Designing a nanobody against a molybdopterin synthase sulfur carrier subunit

The target is the sulfur carrier subunit of molybdopterin synthase from a Phycisphaerae bacterium. The site spans a largely nonpolar strand surface, a helix with its neighboring loops, and the C-terminal tail.

Target sequence: MAGDNITCTVLLFAKAAEVFGKRETQLTLPVQSTGNDLFGLLSEQVPEFAQLKCTCAIAVNKTLCSFETPIEDKAVVAILPPVSGG

Starting nanobody: QVQLQQSGGGLVQAGGSLRLSCAASGRTSSIYVTGWFRQAPGKEREFVGGIFLVYDYPTYADSVRGRFTISRDDAKATVYLQMNSLKPEDTAVYYCATDYDYDSEPDDGEYDIWGQGTQVTVSS

Here is the predicted structure of the unmutated complex.
Amino acid sequence: MAGDNITCTVLLFAKAAEVFGKRETQLTLPVQSTGNDLFGLLSEQVPEFAQLKCTCAIAVNKTLCSFETPIEDKAVVAILPPVSGG
Amino acid sequence: QVQLQQSGGGLVQAGGSLRLSCAASGRTSSIYVTGWFRQAPGKEREFVGGIFLVYDYPTYADSVRGRFTISRDDAKATVYLQMNSLKPEDTAVYYCATDYDYDSEPDDGEYDIWGQGTQVTVSS
């Protein structure tokens, strides 16, 4: 039981939503997974998504954090590209 | 329904500073993004910067990075554009705009509500 998986909700904004094709998705990840692992899983689903990592920030439960921060179970994770003007 | 009221602006010498305000009224809790734009005479409107409000995460155009800062006062539902080290090239009408309801199709950068515009003139 301990050391199993976590489930999180991923919110995708602006260019991230456009490239991924959805504004929201659910992911299941091993416990101790980080934003790097989450981004990797999204990029496996949509390979073009990998190009966004160098320009995006990540927030966990409305708090900006590093891609190395572990994600807690039932977290809401936001992928935030730069605000665009259109 | 959201309305944006702009204030600030005016005439300033090169090297000076101004702060523009963009006060939102109505159902402001639904605003996700506020952007700042400018348009000089005879030129296309250009993006200056913007902020994801919930996440307090700003972005700036290269032409203003390091000189302009976006901040906010949630109690007043107001977003500010602090403009420092102003140049004659910054002369334009400045607009704030919001992405009010982000539940439509995945689509980048569409701004639904716009402020009335504020003239900024930077003399040499």

Every structure and every effect on binding described here is computed, not measured. Numbering is sequential along each chain and follows no antibody scheme, and residues belong to the nanobody unless identified as the target's.

At the start, F52, Y55 and Y57 of CDR2 cover the surface around target L80. Framework residues F37 and F47 meet the tail, and CDR3 reaches target A17, R23 and S84. Each design is made from the running best, initially this nanobody.

1. S104Q and Y111T change CDR3, where the S104 backbone hydrogen-bonds to target R23 and Y111 bonds to the backbone of target S84. Predicted affinity is far lower, and no reliable pose emerges. Threonine may be too short to reach the tail as tyrosine does, though either substitution could be responsible.

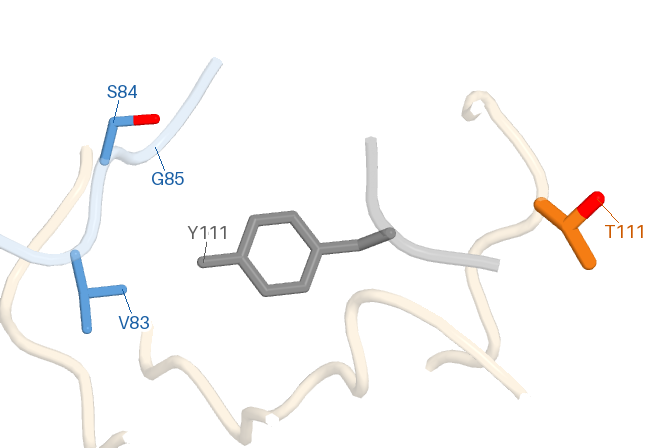
Y111T is overlaid on the earlier pose near target V83, S84 and G85, with the old side chain gray, the new one orange and target residues blue. Only one of the repeated predictions is pictured each time, with dashes for its possible hydrogen bonds; only those that persist from model to model count as bonds in the text.

2. I51M, Y57S and Y111H come together. I51 grazes target V83, Y57 rests on target A57, L64 and L80, and Y111 bonds to the tail. The design has far lower predicted affinity and cannot be placed with confidence. Serine probably leaves the nonpolar patch uncovered, but its share of the loss is unknown.

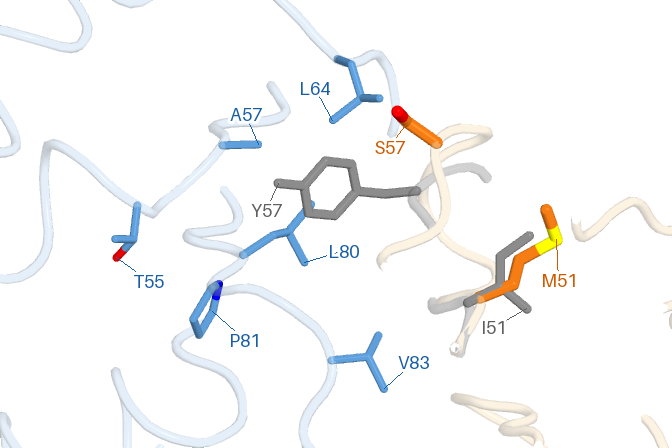
Y57S and I51M are overlaid on the earlier pose beside target A57, L64, L80 and V83.

3. V33T, F52S and P106F replace residues lying against target V83, target F13, L80 and V83, and target A17, respectively. Predicted affinity is much lower, with no dependable model of the complex. Removing a ring from a nonpolar cluster is a plausible cause, although the other substitutions may contribute.

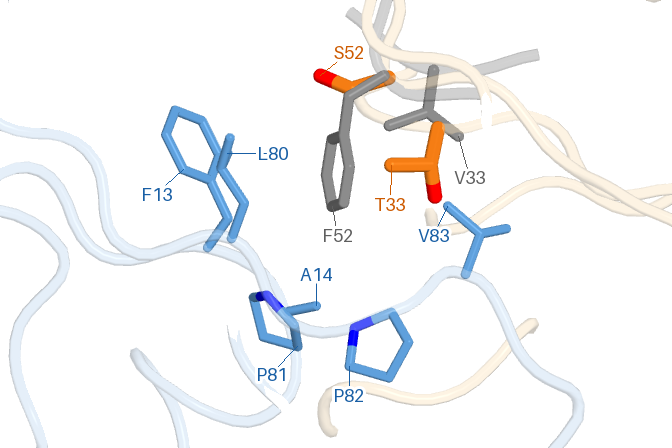
F52S and V33T appear with target F13, L80, P81 and V83.

4. G50A alters a glycine that just brushes target V83, while S104R and Y111W replace the hydrogen-bonding partners of target R23 and S84. The result is far lower predicted affinity and an uncertain pose. All three residues grow, so crowding is possible, as is repulsion between the new arginine and target R23.

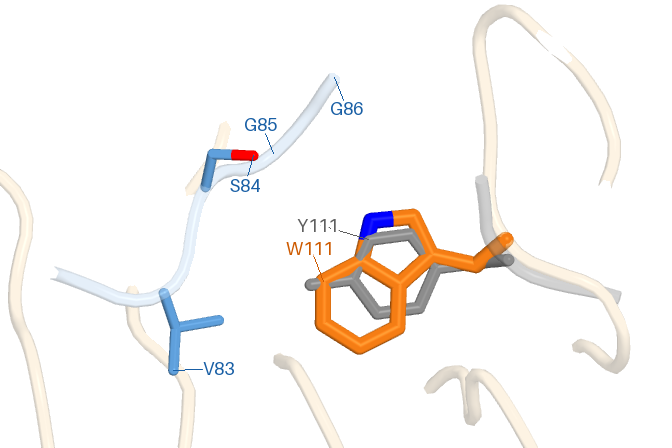
Y111W is superimposed on the earlier pose alongside target V83 through G86.

5. G109N adds a side chain where CDR3 only skims target S84, G85 and G86. Predicted affinity is higher, and this design replaces the start as the running best. N109 hydrogen-bonds to both the backbone and the side chain of target S84, while the D103 backbone loses its bond to target R23. An amide can both donate and accept hydrogen bonds, which likely suits this polar part of the tail.

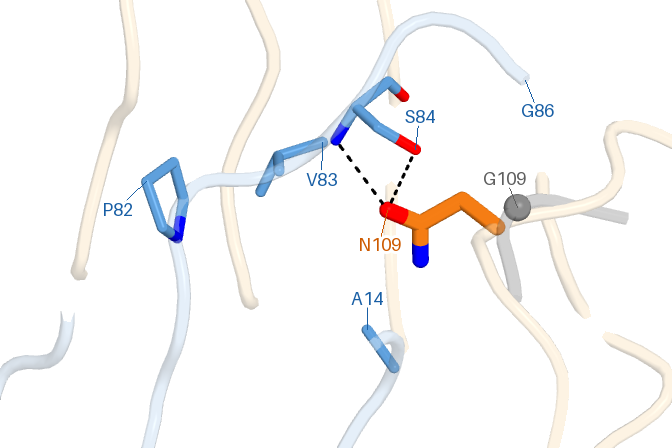
G109N is shown with target A14, P82, V83, S84 and G86.

6. S104H, D108N and Y111D all fall in CDR3. S104 bonds to target R23, and Y111 contacts target S84 and G85. D108 bonds to target S84 and, through its backbone, to the similarly charged target E18. Predicted affinity ends up far lower, without a trustworthy pose. Any relief of charge repulsion is apparently outweighed, perhaps by the loss of the Y111 ring.

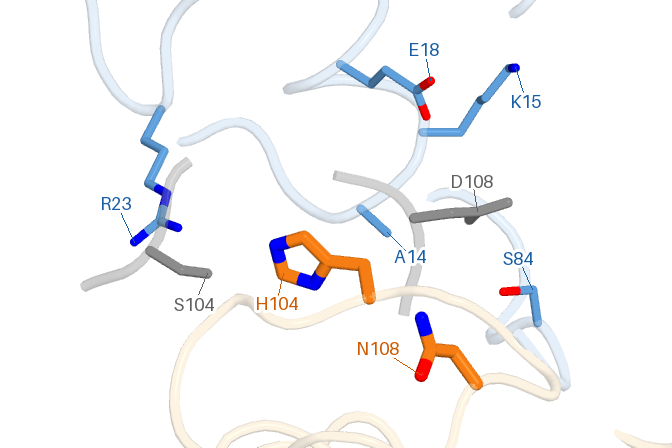
S104H and D108N are overlaid on the earlier pose near target E18, R23 and S84.

7. T59I replaces a CDR2 threonine that sits against target P82 and V83 and hydrogen-bonds to the latter's backbone. This alone makes predicted affinity far lower. The nanobody shifts: I59 meets target L80, residues 57, 58 and 60 engage target K62, and V33 and F47 lose tail contacts. Isoleucine has no hydroxyl, which suggests that the threonine's bond helps keep the tail aligned.

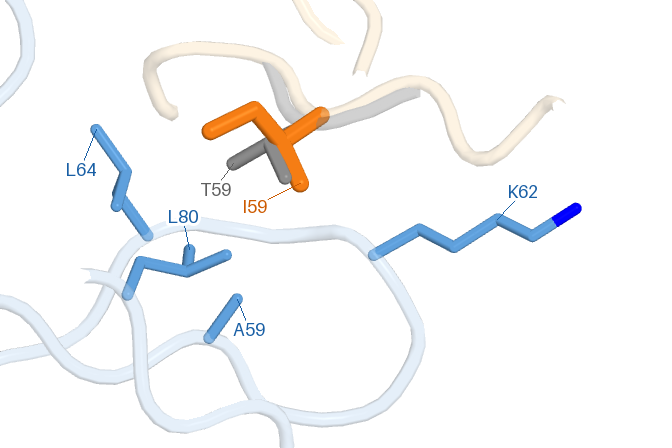
T59I appears near target A59, K62, L64 and L80, with the old nanobody laid onto the new pose.

8. F52Y adds a hydroxyl to the ring touching target F13, L80 and V83, and S104Y replaces the serine bonded to target R23. The pair gives higher predicted affinity and becomes the running best. Y52 keeps the ring's contacts, adds target P81 and bonds to its backbone, while Y104 lies against target R23. These gains may outweigh the loss of T59's packing on target V83 and N109's bond to the target S84 side chain, but neither substitution can be credited alone.

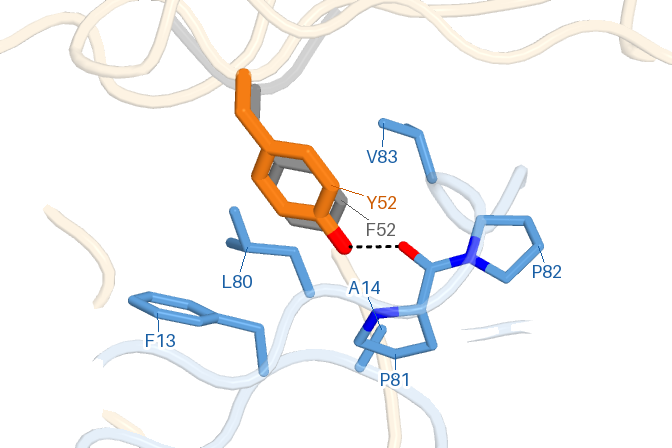
F52Y is shown among target F13, L80, P81 and V83.

9. V33T exchanges a methyl group for a hydroxyl in CDR1, where valine touches target V83. Predicted affinity is lower. T33 retains that contact, while P106 loses one with target G21. A polar group is probably a poorer partner for the target's nonpolar valine.

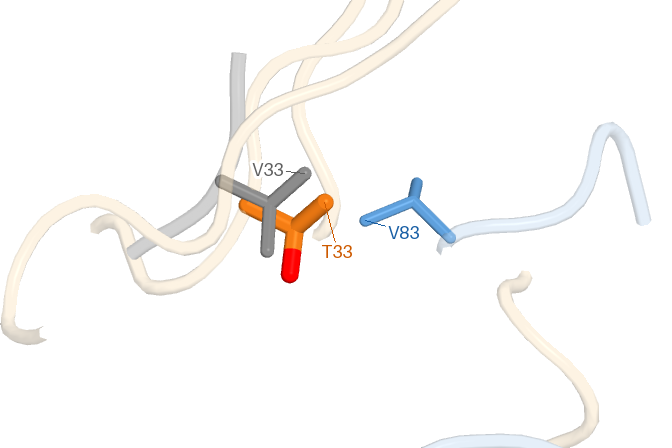
V33T is shown beside target V83.

10. Y104N, P106Q and Y111H change residues resting on target R23, target A17 and G21, and target S84 and G85, respectively. Much lower predicted affinity follows. None of the new residues holds a consistent contact, and N109 loses its bond to the target S84 backbone. The original rings may jointly keep CDR3 seated.

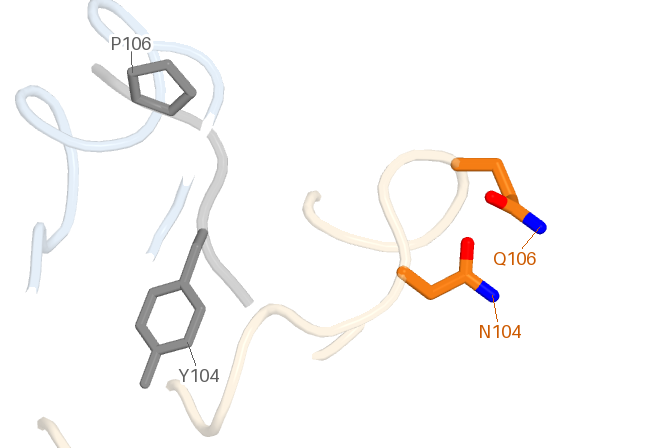
P106Q and Y104N are shown with the old nanobody laid onto the new pose and no target residue near enough to draw.

11. I51E puts a charge at a position hardly touching target V83, and T59Y replaces the threonine that contacts target P82 and bonds to the target V83 backbone. Predicted affinity comes out far lower. E51 stays marginal, Y59 touches both target residues without the bond, and N109 loses its bond to target S84. As with isoleucine, packing seems unable to replace a well-placed hydroxyl, though the glutamate may also hurt.

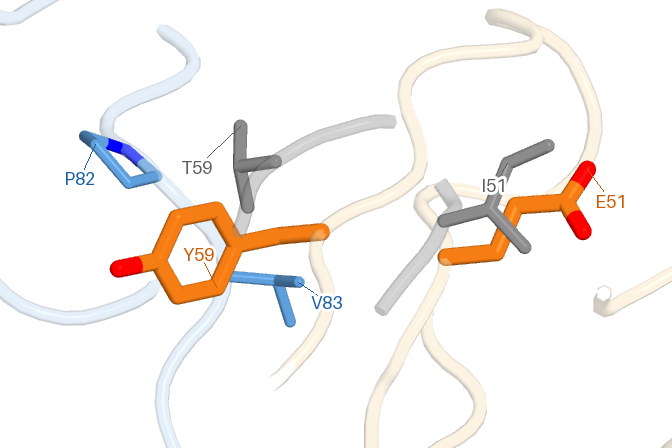
T59Y and I51E appear with target P82 and V83.

12. Y102P and Y104K remove the rings lying against target R23, while P106I replaces the proline on target A17 and G21. Here predicted affinity is far lower, and no convincing pose is found. Proline restricts the backbone, so adding one and removing another could reshape CDR3.

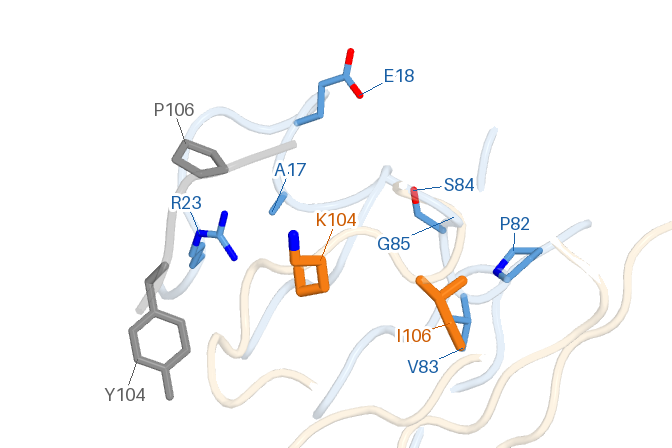
P106I and Y104K are overlaid on the earlier pose with target A17, E18, R23 and P82 through G85.

13. V33P changes the valine on target V83, and D107E lengthens a residue at the fringe of target A14, A17, E18 and R23. Together they leave predicted affinity far lower. Neither new residue keeps a stable contact, and N109 trades its bond to target S84 for contact with target A14. Proline may distort the backbone beside the tail, but its effect is not isolated.

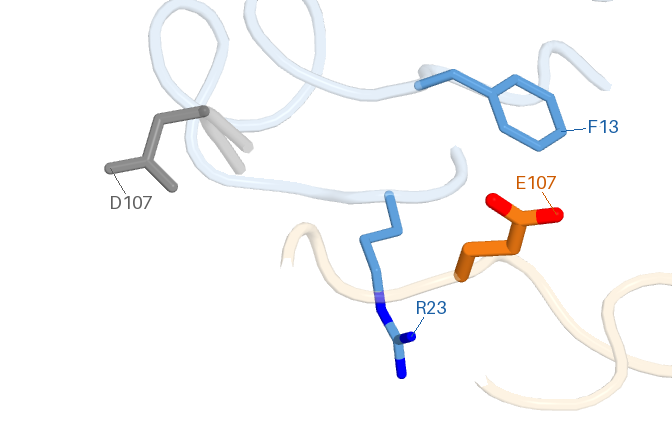
D107E is shown with target F13 and R23, the old nanobody laid onto the new pose.

14. S30D introduces a charge at a CDR1 position with no lasting target contact. Predicted affinity is about unchanged, and the running best stands. Although Y104 gains contact with target F13, D30 remains outside the interface, which likely explains the tolerance.

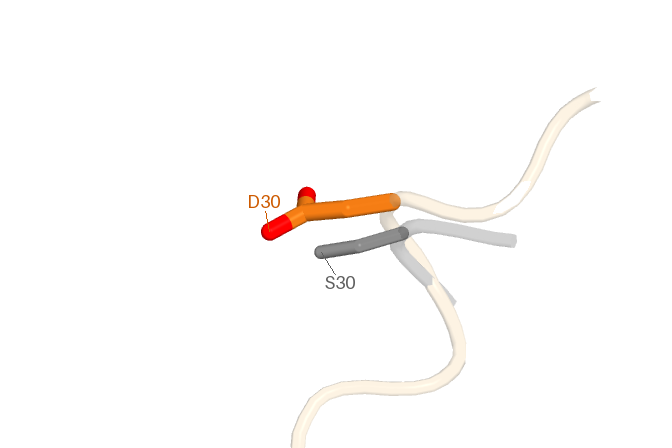
S30D is shown with no target residue close enough to draw.

15. Y52W, Y102F and Y104F swap aromatic residues. Y52 sits among target F13, L80, P81 and V83, and the other tyrosines lean on target R23. With predicted affinity essentially level, the substitutions are not kept. W52 covers much the same patch and still bonds to the target P81 backbone, while F104 and the F102 backbone contact target R23. Tryptophan, another ring with a hydrogen-bond donor, seems able to stand in for tyrosine.

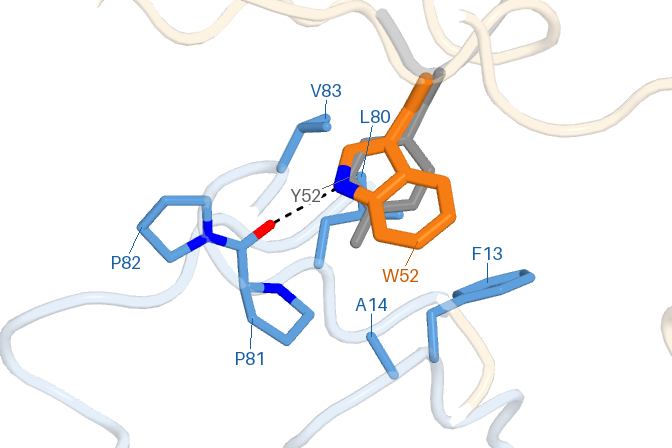
Y52W appears among target F13, A14, L80, P81 and V83.

16. V33T, V54D and Y104K alter residues in contact with target V83, K62 and R23, respectively. Predicted affinity is higher, and all three enter the running best. T33 keeps its contact, whereas D54 and K104 only graze their partners. P106 now reaches target K22, and D108 gains contact with target A14 and a bond to the target K15 backbone. Attraction between D54 and target K62, or a resettled CDR3, might explain the gain. Since V33T alone is unfavorable in design 9, it may simply be carried along.

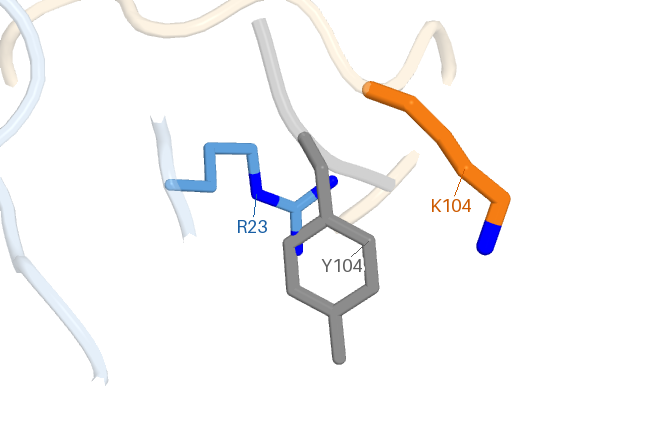
Y104K is shown next to target R23.

17. D108H replaces an aspartate that touches target A14 and K15 and hydrogen-bonds to target K15, E18 and S84, despite sharing a negative charge with target E18. The design shows lower predicted affinity. H108 makes no persistent contact, suggesting that the aspartate's bridge between helix and tail is worth more than the repulsion costs.

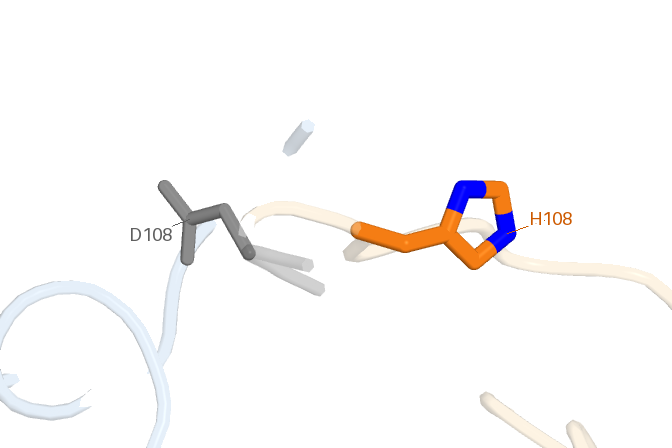
D108H is shown with the old nanobody laid onto the new pose and no target residue within drawing range.

18. Y52D puts a short acidic side chain in place of the tyrosine that covers target F13, L80, P81 and V83 and bonds to the target P81 backbone. Predicted affinity is far lower. D52 scarcely reaches target L80 and V83, and both P106 and D108 lose contacts around the helix. The likely cost is an unfilled nonpolar patch with a charge beside it.

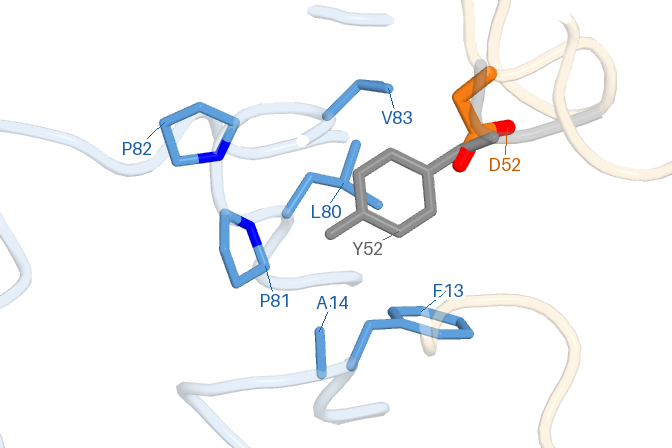
Y52D is shown among target F13, L80, P81 and V83.

The overall best is design 16, which differs from the start by V33T, F52Y, V54D, S104K and G109N. Its predicted affinity is far higher than the starting nanobody's, and its interface is modelled with confidence.

Final nanobody: QVQLQQSGGGLVQAGGSLRLSCAASGRTSSIYTTGWFRQAPGKEREFVGGIYLDYDYPTYADSVRGRFTISRDDAKATVYLQMNSLKPEDTAVYYCATDYDYDKEPDDNEYDIWGQGTQVTVSS

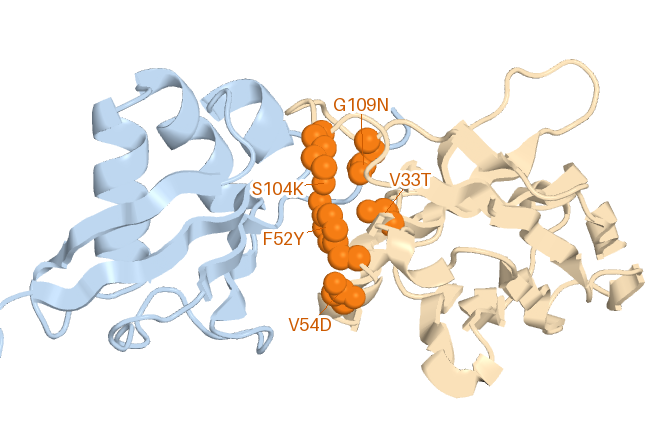
The whole final complex shows the target in pale blue and the nanobody in pale orange, with side chains that differ from the start as orange spheres.

The predictions favor aromatic cover for the nonpolar surface around target F13 and L80. Position 52 does best in designs with a ring that also donates a hydrogen bond to the target P81 backbone, either tyrosine or tryptophan. Y55 and Y57 complete this cover, although neither is tested alone.

Along the tail, the predictions favor short hydrogen-bonding side chains: threonine at 59 for the target V83 backbone, asparagine at 109 for target S84, and aspartate at 108 to link that serine with the helix. F37, F47 and Y111 supply packing against the tail, and P106 does so around the helix. Every design that replaces P106 or Y111 has far lower predicted affinity, though always alongside other substitutions. At 33, the only isolated comparison favors valine over threonine.

Position 30 tolerates a charge, and 54 and 104 can vary in suitable combinations. The predictions argue against a small polar or charged residue at 52, a bulkier replacement for T59, new prolines at contact positions, and removing a like charge without first checking which hydrogen bonds go with it.